Client: How does a binder grip an exposed strand edge, where the backbone offers hydrogen bonds but the surrounding side chains mix charge with grease? That is the site on my target, phosphopantetheine adenylyltransferase from Eubacteriales.

The target sequence is: MKACIYPGSFDPITKGHMDIIGRARNLFPKVFVGVLNNPAKRNLFSVDKRIEMIRRAAAGMDGVEVVAFDGLLVELMKKLDCRIIIRGLRTGTDLELEQQLSVINGKLLPGAETVALLSKPETYFISSSAVRELIEFRADISDYVPKEVADMINGGNAK

My starting minibinder is: RPKRAINVDIDVIEKADGSARAPLTARSVDDPAFERDMTVKLPEPRPDASRRALELARRKLEEFLRRDNAVVRQQVIRFRVE

The predicted pose of the binder on its target:
Amino acid sequence: MKACIYPGSFDPITKGHMDIIGRARNLFPKVFVGVLNNPAKRNLFSVDKRIEMIRRAAAGMDGVEVVAFDGLLVELMKKLDCRIIIRGLRTGTDLELEQQLSVINGKLLPGAETVALLSKPETYFISSSAVRELIEFRADISDYVPKEVADMINGGNAK
Amino acid sequence: RPKRAINVDIDVIEKADGSARAPLTARSVDDPAFERDMTVKLPEPRPDASRRALELARRKLEEFLRRDNAVVRQQVIRFRVE
Repeated sequence: MKACIYPGSFDPITKGHMDIIGRARNLFPKVFVGVLNNPAKRNLFSVDKRIEMIRRAAAGMDGVEVVAFDGLLVELMKKLDCRIIIRGLRTGTDLELEQQLSVINGKLLPGAETVALLSKPETYFISSSAVRELIEFRADISDYVPKEVADMINGGNAK
Repeated sequence: RPKRAINVDIDVIEKADGSARAPLTARSVDDPAFERDMTVKLPEPRPDASRRALELARRKLEEFLRRDNAVVRQQVIRFRVE
């Protein structure tokens, strides 16, 4: 079964991320949503909360699995026997960065390939960092994250 | 009869000596009292211990799904070092 991995911090997962996950699932029978724990970054939400947000947002999506890891993406890919990386591109500057990352990952894991999906007009402006800023100011986030995620962040049944 | 929908958590734990284990928990979506725990152990060290433990855990999950007339709704995998 051919699988791909969509890595990110997902802090939190957004409607933009969900669009990419769904489109990746149309291309691959299995999509790993890889939750990165980068110790050099400060995350708003704990890894466990981010995993739970994705679990709720992706509930009922066949072939989508959540994976958490602390190390390099290529080491996770070896553990999963996965060689395909999915990335979303929102802007032209994303392309230059993603090309650099693709070269590095291919050197670290020969045979690794990166597939970039262009963001749609409805979601290209959504970023986790923008959402985190809205959260800090207690602004309405319902247009930018899945309903289940907004409920969790606003203190619904999330814990 | 209808299949039981379950959420699955697999922890893949690698020890410093290169051995691994993968505890697996299956919880019903509809019955919070339903929980089943299973563990795969690879006591001999090997270079691909985490990948192998995950493969065996998935096989054990497949047996559970057939035996208990269950279907996976969501699966979460965590790789950890002990």

Consultant: The binder lays its fifth strand along that edge, pairing its backbone with target Val66 and Ala68, while its first strand and first helix reach charged residues nearby. Every structure and outcome here is a computer prediction, not a measurement.

Client: What does Ile77Tyr/Phe79Gln do in the binder's pairing strand?

Consultant: It is predicted to destabilize the complex severely. Binder Ile77 originally rests against target Val67, and binder Phe79 against target Val67, Leu76, Lys79 and Leu80. The variant cannot be placed reliably. Crowding at 77 or lost hydrophobic contact at 79 could be responsible.

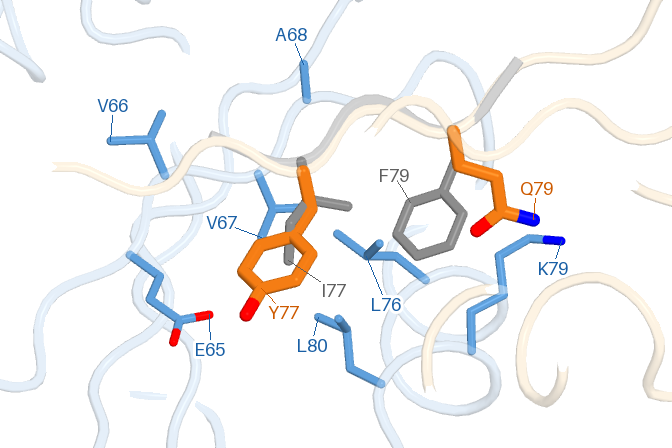
Ile77Tyr/Phe79Gln is overlaid on the earlier pose, with old side chains gray, new ones orange, and target residues including Val67, Leu76 and Leu80 blue. Dashes in these pictures mark polar contacts in a single prediction; the description keeps to bonds found in a majority of the models.

Client: And Arg51Ile, in the binder's first helix?

Consultant: Predicted affinity is far lower. The arginine lies against target Lys79, whereas isoleucine leaves no dependable binding arrangement. A short, branched hydrocarbon may be a poor match for this charged surface.

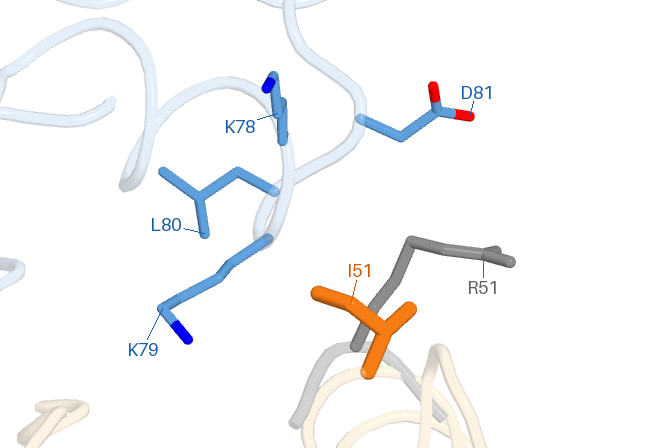
Arg51Ile is overlaid on the earlier pose near target Lys79 and Asp81.

Client: What about Ile77Thr alone?

Consultant: That is predicted to boost binding greatly, and it becomes the current lead. Threonine keeps the backbone hydrogen bonds to target Val66 and Ala68, although both it and binder Phe79 now lack contact with target Val67. Lost packing does not explain a gain. Possibly a small, polar residue that favors strands lets the backbones settle together better.

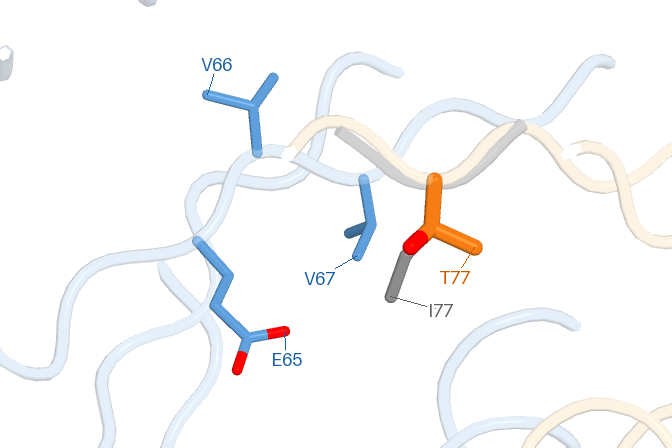
Ile77Thr is shown beside target Glu65, Val66 and Val67.

Client: From there, how does Val76Leu/Thr77Ile fare?

Consultant: The predicted effect is strongly negative. In the current lead, binder Val76 nestles among target Ile51, Arg55 and Val66, but the variant has no trustworthy placement. Leucine may fit that space poorly, though undoing the threonine could be enough by itself.

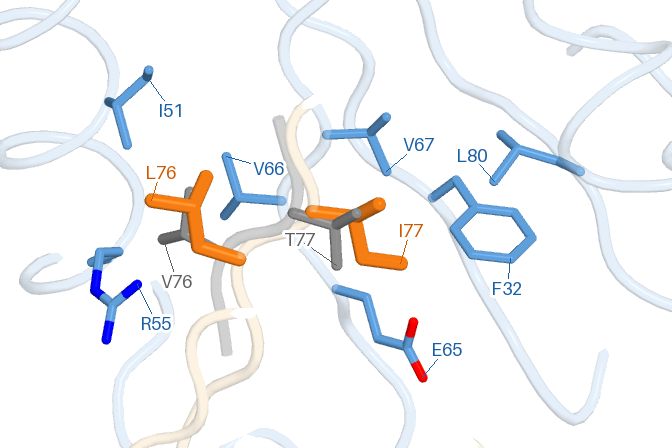
Val76Leu/Thr77Ile is shown with target Ile51, Arg55, Val66 and Val67.

Client: Suppose the binder's helix takes Arg51Asp/Arg58Lys.

Consultant: That is expected to hurt. Binder Arg51 touches target Lys79 and Asp81, and aspartate instead forms a salt bridge with Lys79. Meanwhile, that lysine loses its bridge to binder Glu14 and its contact with binder Ser50. At binder position 58, lysine fails to keep arginine's bridge to target Glu65. The new ion pair apparently cannot repay these losses, though neither mutation is isolated.

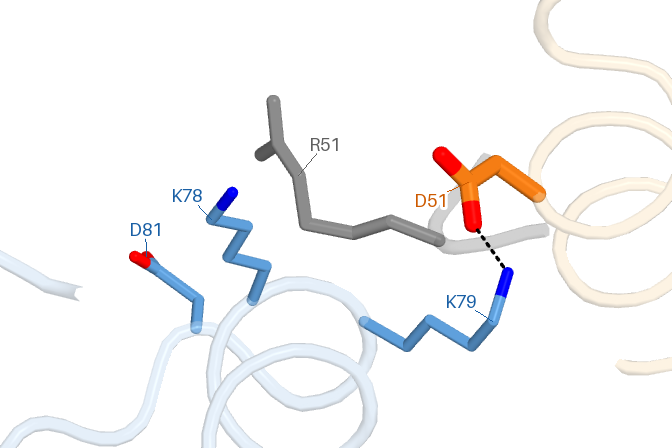
Arg51Asp is shown near target Lys78, Lys79 and Asp81.

Client: What happens with Arg73Tyr/Phe79Ala?

Consultant: It is predicted to diminish binding sharply. Binder Arg73, in a loop, makes a backbone hydrogen bond to target Gly60, while binder Phe79 sits against target Phe69, Leu76, Lys79 and Leu80. No convincing complex emerges afterward. Stripping the ring from that largely hydrophobic patch is a plausible cause, but the tyrosine may contribute.

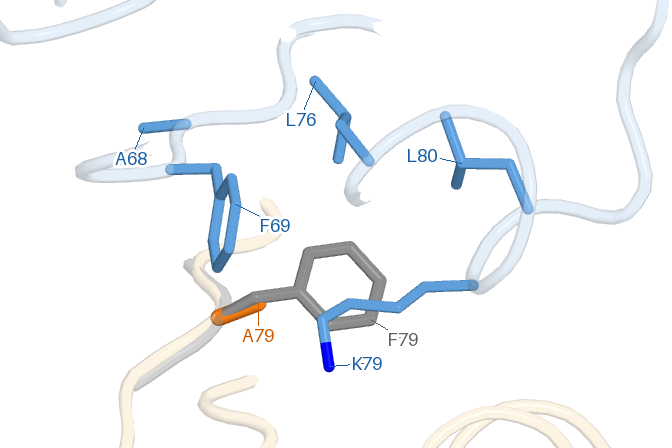
Phe79Ala is overlaid on the earlier pose among target Phe69, Leu76, Lys79 and Leu80.

Client: And Gln74Asn/Thr77Ile, both in the pairing strand?

Consultant: Predicted affinity is much lower. Binder Gln74 hydrogen-bonds to the backbone of target Arg55 and touches both that residue and Ala59. The shorter asparagine keeps only the packing against Arg55. Binder Ile77 and Phe79 regain contact with target Val67, so added hydrophobic contact need not mean a better design.

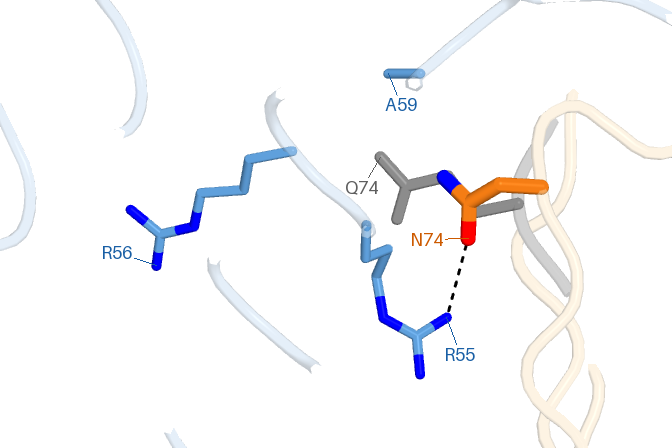
Gln74Asn is shown with target Arg55, Arg56 and Ala59.

Client: What does Gln74Asn do by itself?

Consultant: Predicted binding is essentially unchanged, and the current lead keeps glutamine. The hydrogen bond to target Arg55 and the contact with target Ala59 disappear again, so they seem dispensable. That points to Thr77Ile as the main liability in the previous pair.

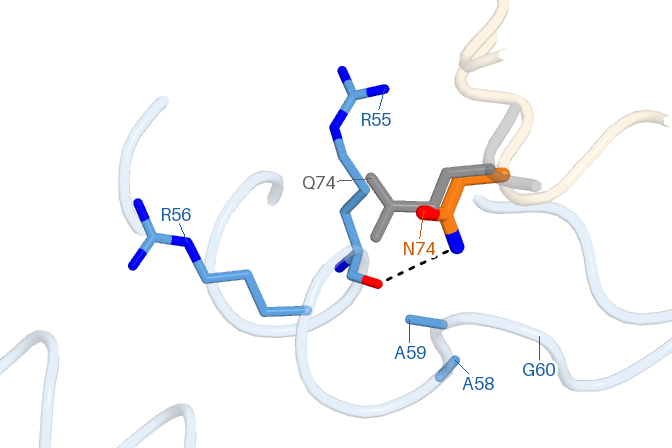
Gln74Asn is shown beside target Arg55, Ala58, Ala59 and Gly60.

Client: How about Gln75Val/Thr77Ile?

Consultant: This pair is expected to hurt badly. Binder Gln75 leans on target Glu65 and pairs its backbone with target Val66, but the variant's position on the target is uncertain. Since isoleucine at 77 is already suspect, this says little about valine at 75.

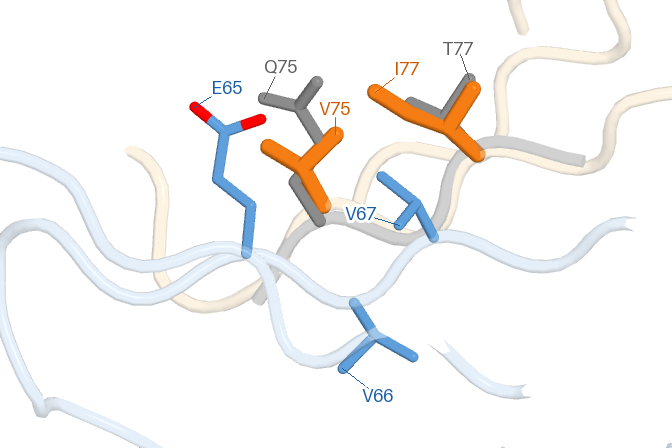
Gln75Val/Thr77Ile is overlaid on the earlier pose along target Glu65, Val66 and Val67.

Client: What of Ser19Thr/Gln75Ile?

Consultant: It is predicted to stabilize the complex, and both mutations join Thr77 in the current lead. Binder position 19, in the second strand, has no lasting target contact with either residue. Binder Ile75 keeps glutamine's contacts with target Glu65 and Val66. Its branched side chain may steady the strand, but the contacts show no cause and the credit cannot be divided.

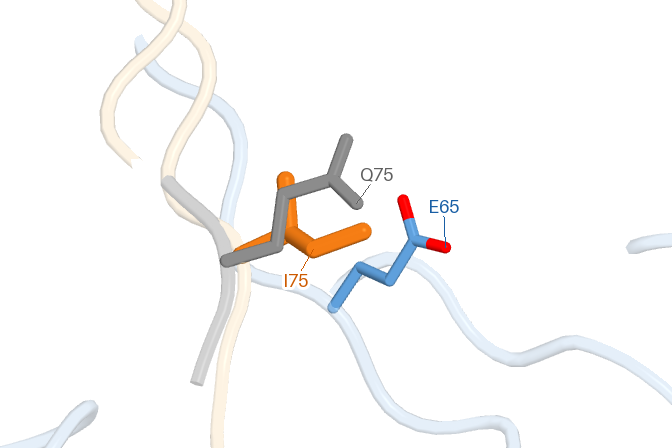
Gln75Ile is shown against target Glu65.

Client: In the binder's first strand, what does Val8Asn/Asp9Glu do?

Consultant: The predicted effect is negative, and large. Binder Val8 grazes target Arg55, and binder Asp9 forms a salt bridge with it. Neither replacement holds a target contact, and the backbone bond from binder Arg73 to target Gly60 also goes. Glutamate keeps the charge, so its reach may be unsuitable, or asparagine may unsettle the strand.

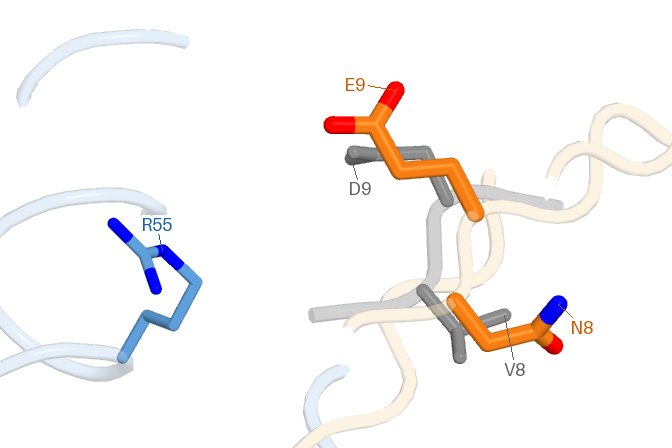
Val8Asn/Asp9Glu is shown near target Arg55.

Client: And Ile75Arg, back in the pairing strand?

Consultant: Predicted affinity falls steeply. Arginine retains isoleucine's packing and backbone pairing and adds a salt bridge to target Glu65, but it also brings positive charge near target Lys30. Repulsion, along with losing a strand-favoring residue, may outweigh the bridge, especially as binder Arg58 already engages that glutamate.

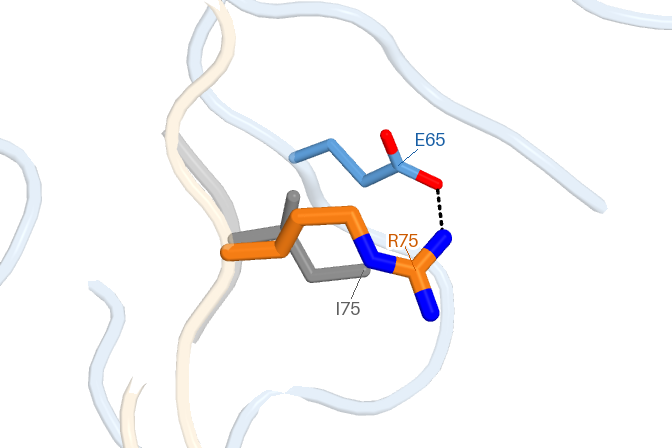
Ile75Arg is shown beside target Glu65.

Client: What is the outcome for Thr77Val?

Consultant: It is predicted to destabilize the complex greatly. Threonine's backbone pairs with target Val66 and Ala68, whereas valine yields no reliable docking. The side chains are almost the same shape, with a methyl replacing a hydroxyl. I infer that polarity matters here beyond small size, although no specific target partner for the hydroxyl is evident.

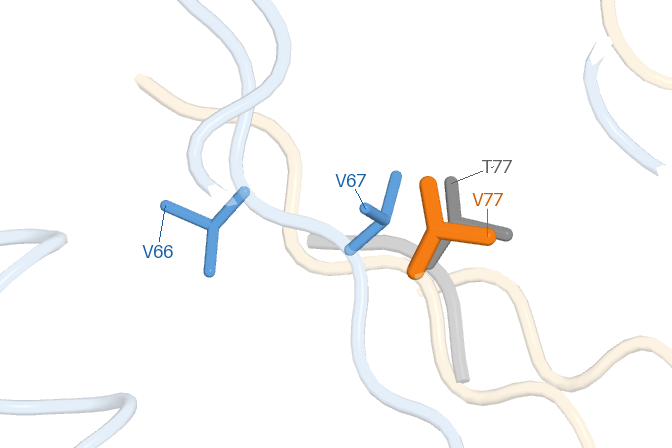
Thr77Val is overlaid on the earlier pose by target Val66 and Val67.

Client: How does Val76Leu/Arg78Met compare with the current lead?

Consultant: Its predicted affinity is far lower. Binder Val76 and Arg78 both touch target Ile51, and the arginine bridges to target Asp48 despite lying near target Arg55. The variant finds no credible fit. Methionine cannot make that bridge, and leucine may crowd its neighbors, but either could account for the result.

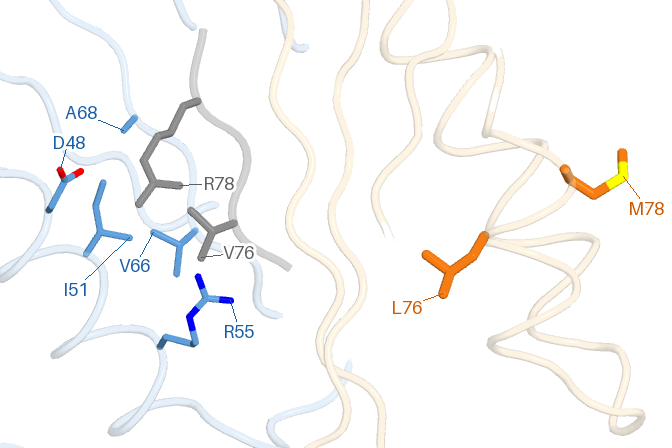
Val76Leu/Arg78Met is overlaid on the earlier pose with target Asp48, Ile51 and Arg55.

Client: What about Asn7Glu in the first strand?

Consultant: The predicted effect is about neutral, so asparagine stays. Either residue only brushes target Arg55. An opposite charge nearby seems to offer little when no salt bridge forms.

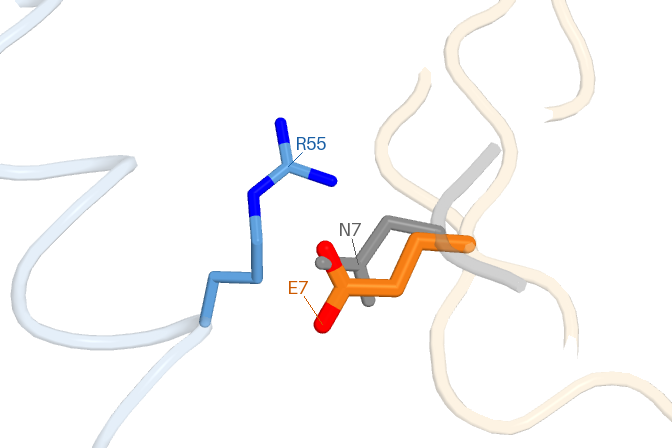
Asn7Glu is shown near target Arg55.

Client: And Arg51Glu in the helix?

Consultant: That is predicted to diminish binding. Arginine's packing against target Lys79 and Asp81 gives way to a negative charge close to Asp81. Repulsion is a reasonable inference, and the isoleucine and aspartate variants also fit a preference for a long, positive side chain here.

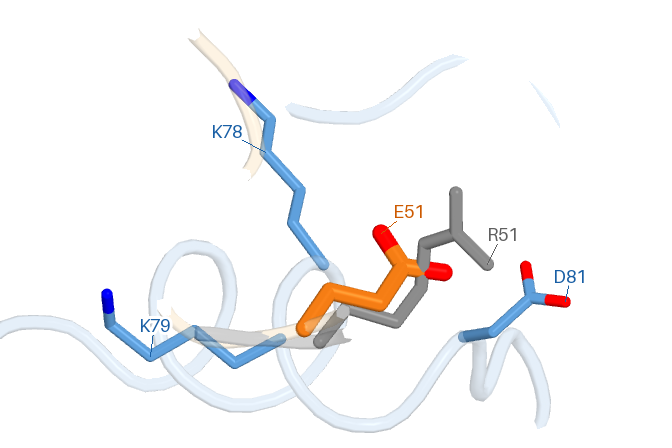
Arg51Glu is shown with target Lys78, Lys79 and Asp81.

Client: What follows from Arg58Trp/Thr77Val?

Consultant: It is expected to hurt a great deal. The current lead's salt bridge from binder Arg58 to target Glu65 is impossible for tryptophan, and no well-defined complex remains to show strand pairing at 77. Thr77Val alone is already very damaging in the predictions, so tryptophan's share is unknown.

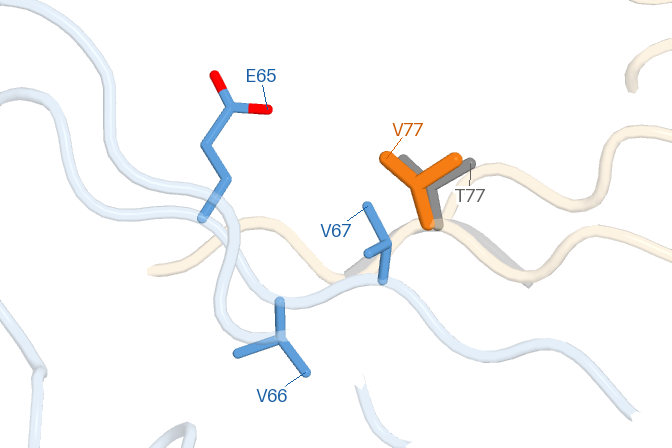
Thr77Val is overlaid on the earlier pose beside target Glu65, Val66 and Val67.

Client: Which design comes out best overall?

Consultant: The one carrying Ser19Thr/Gln75Ile/Ile77Thr, with a confidently modelled interface and predicted affinity far above the start.

Its sequence is: RPKRAINVDIDVIEKADGTARAPLTARSVDDPAFERDMTVKLPEPRPDASRRALELARRKLEEFLRRDNAVVRQIVTRFRVE

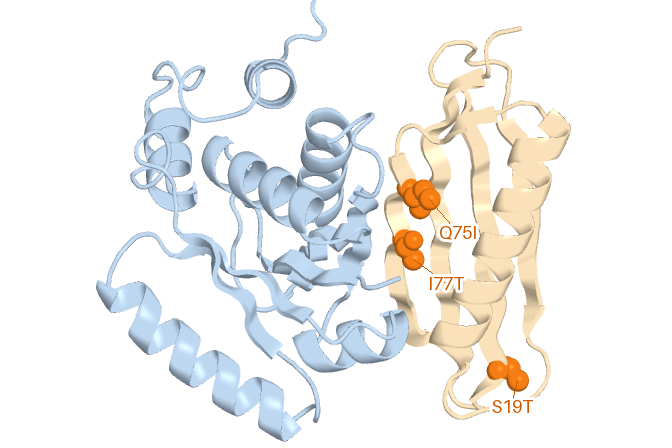
The whole final complex shows the target in pale blue and the binder in pale orange, with the Ser19Thr/Gln75Ile/Ile77Thr side chains as orange spheres.

Client: So what does this target want from a binder?

Consultant: The predictions favor a strand whose positions 75, 77 and 79 pair with the backbone of target Val66 and Ala68. The clearest preference is for small, polar threonine at 77 over valine or isoleucine. Isoleucine suits 75, though its gain comes jointly with Ser19Thr. Compact binder Val76 against target Ile51 and aromatic binder Phe79 against target Phe69, Leu76 and Leu80 look worth keeping, on the evidence of paired mutations.

Around that strand, they favor keeping binder Arg51 beside target Lys79 and Asp81. Less directly, they support the salt bridges from binder Asp9, Glu14, Arg58 and Arg78 to target Arg55, Lys79, Glu65 and Asp48, respectively. Binder positions 7 and 74 tolerate the mutations tried. The things to avoid are a purely hydrophobic side chain at 77, an acid or isoleucine at 51, and arginine at 75, where a new salt bridge comes with a like charge next door.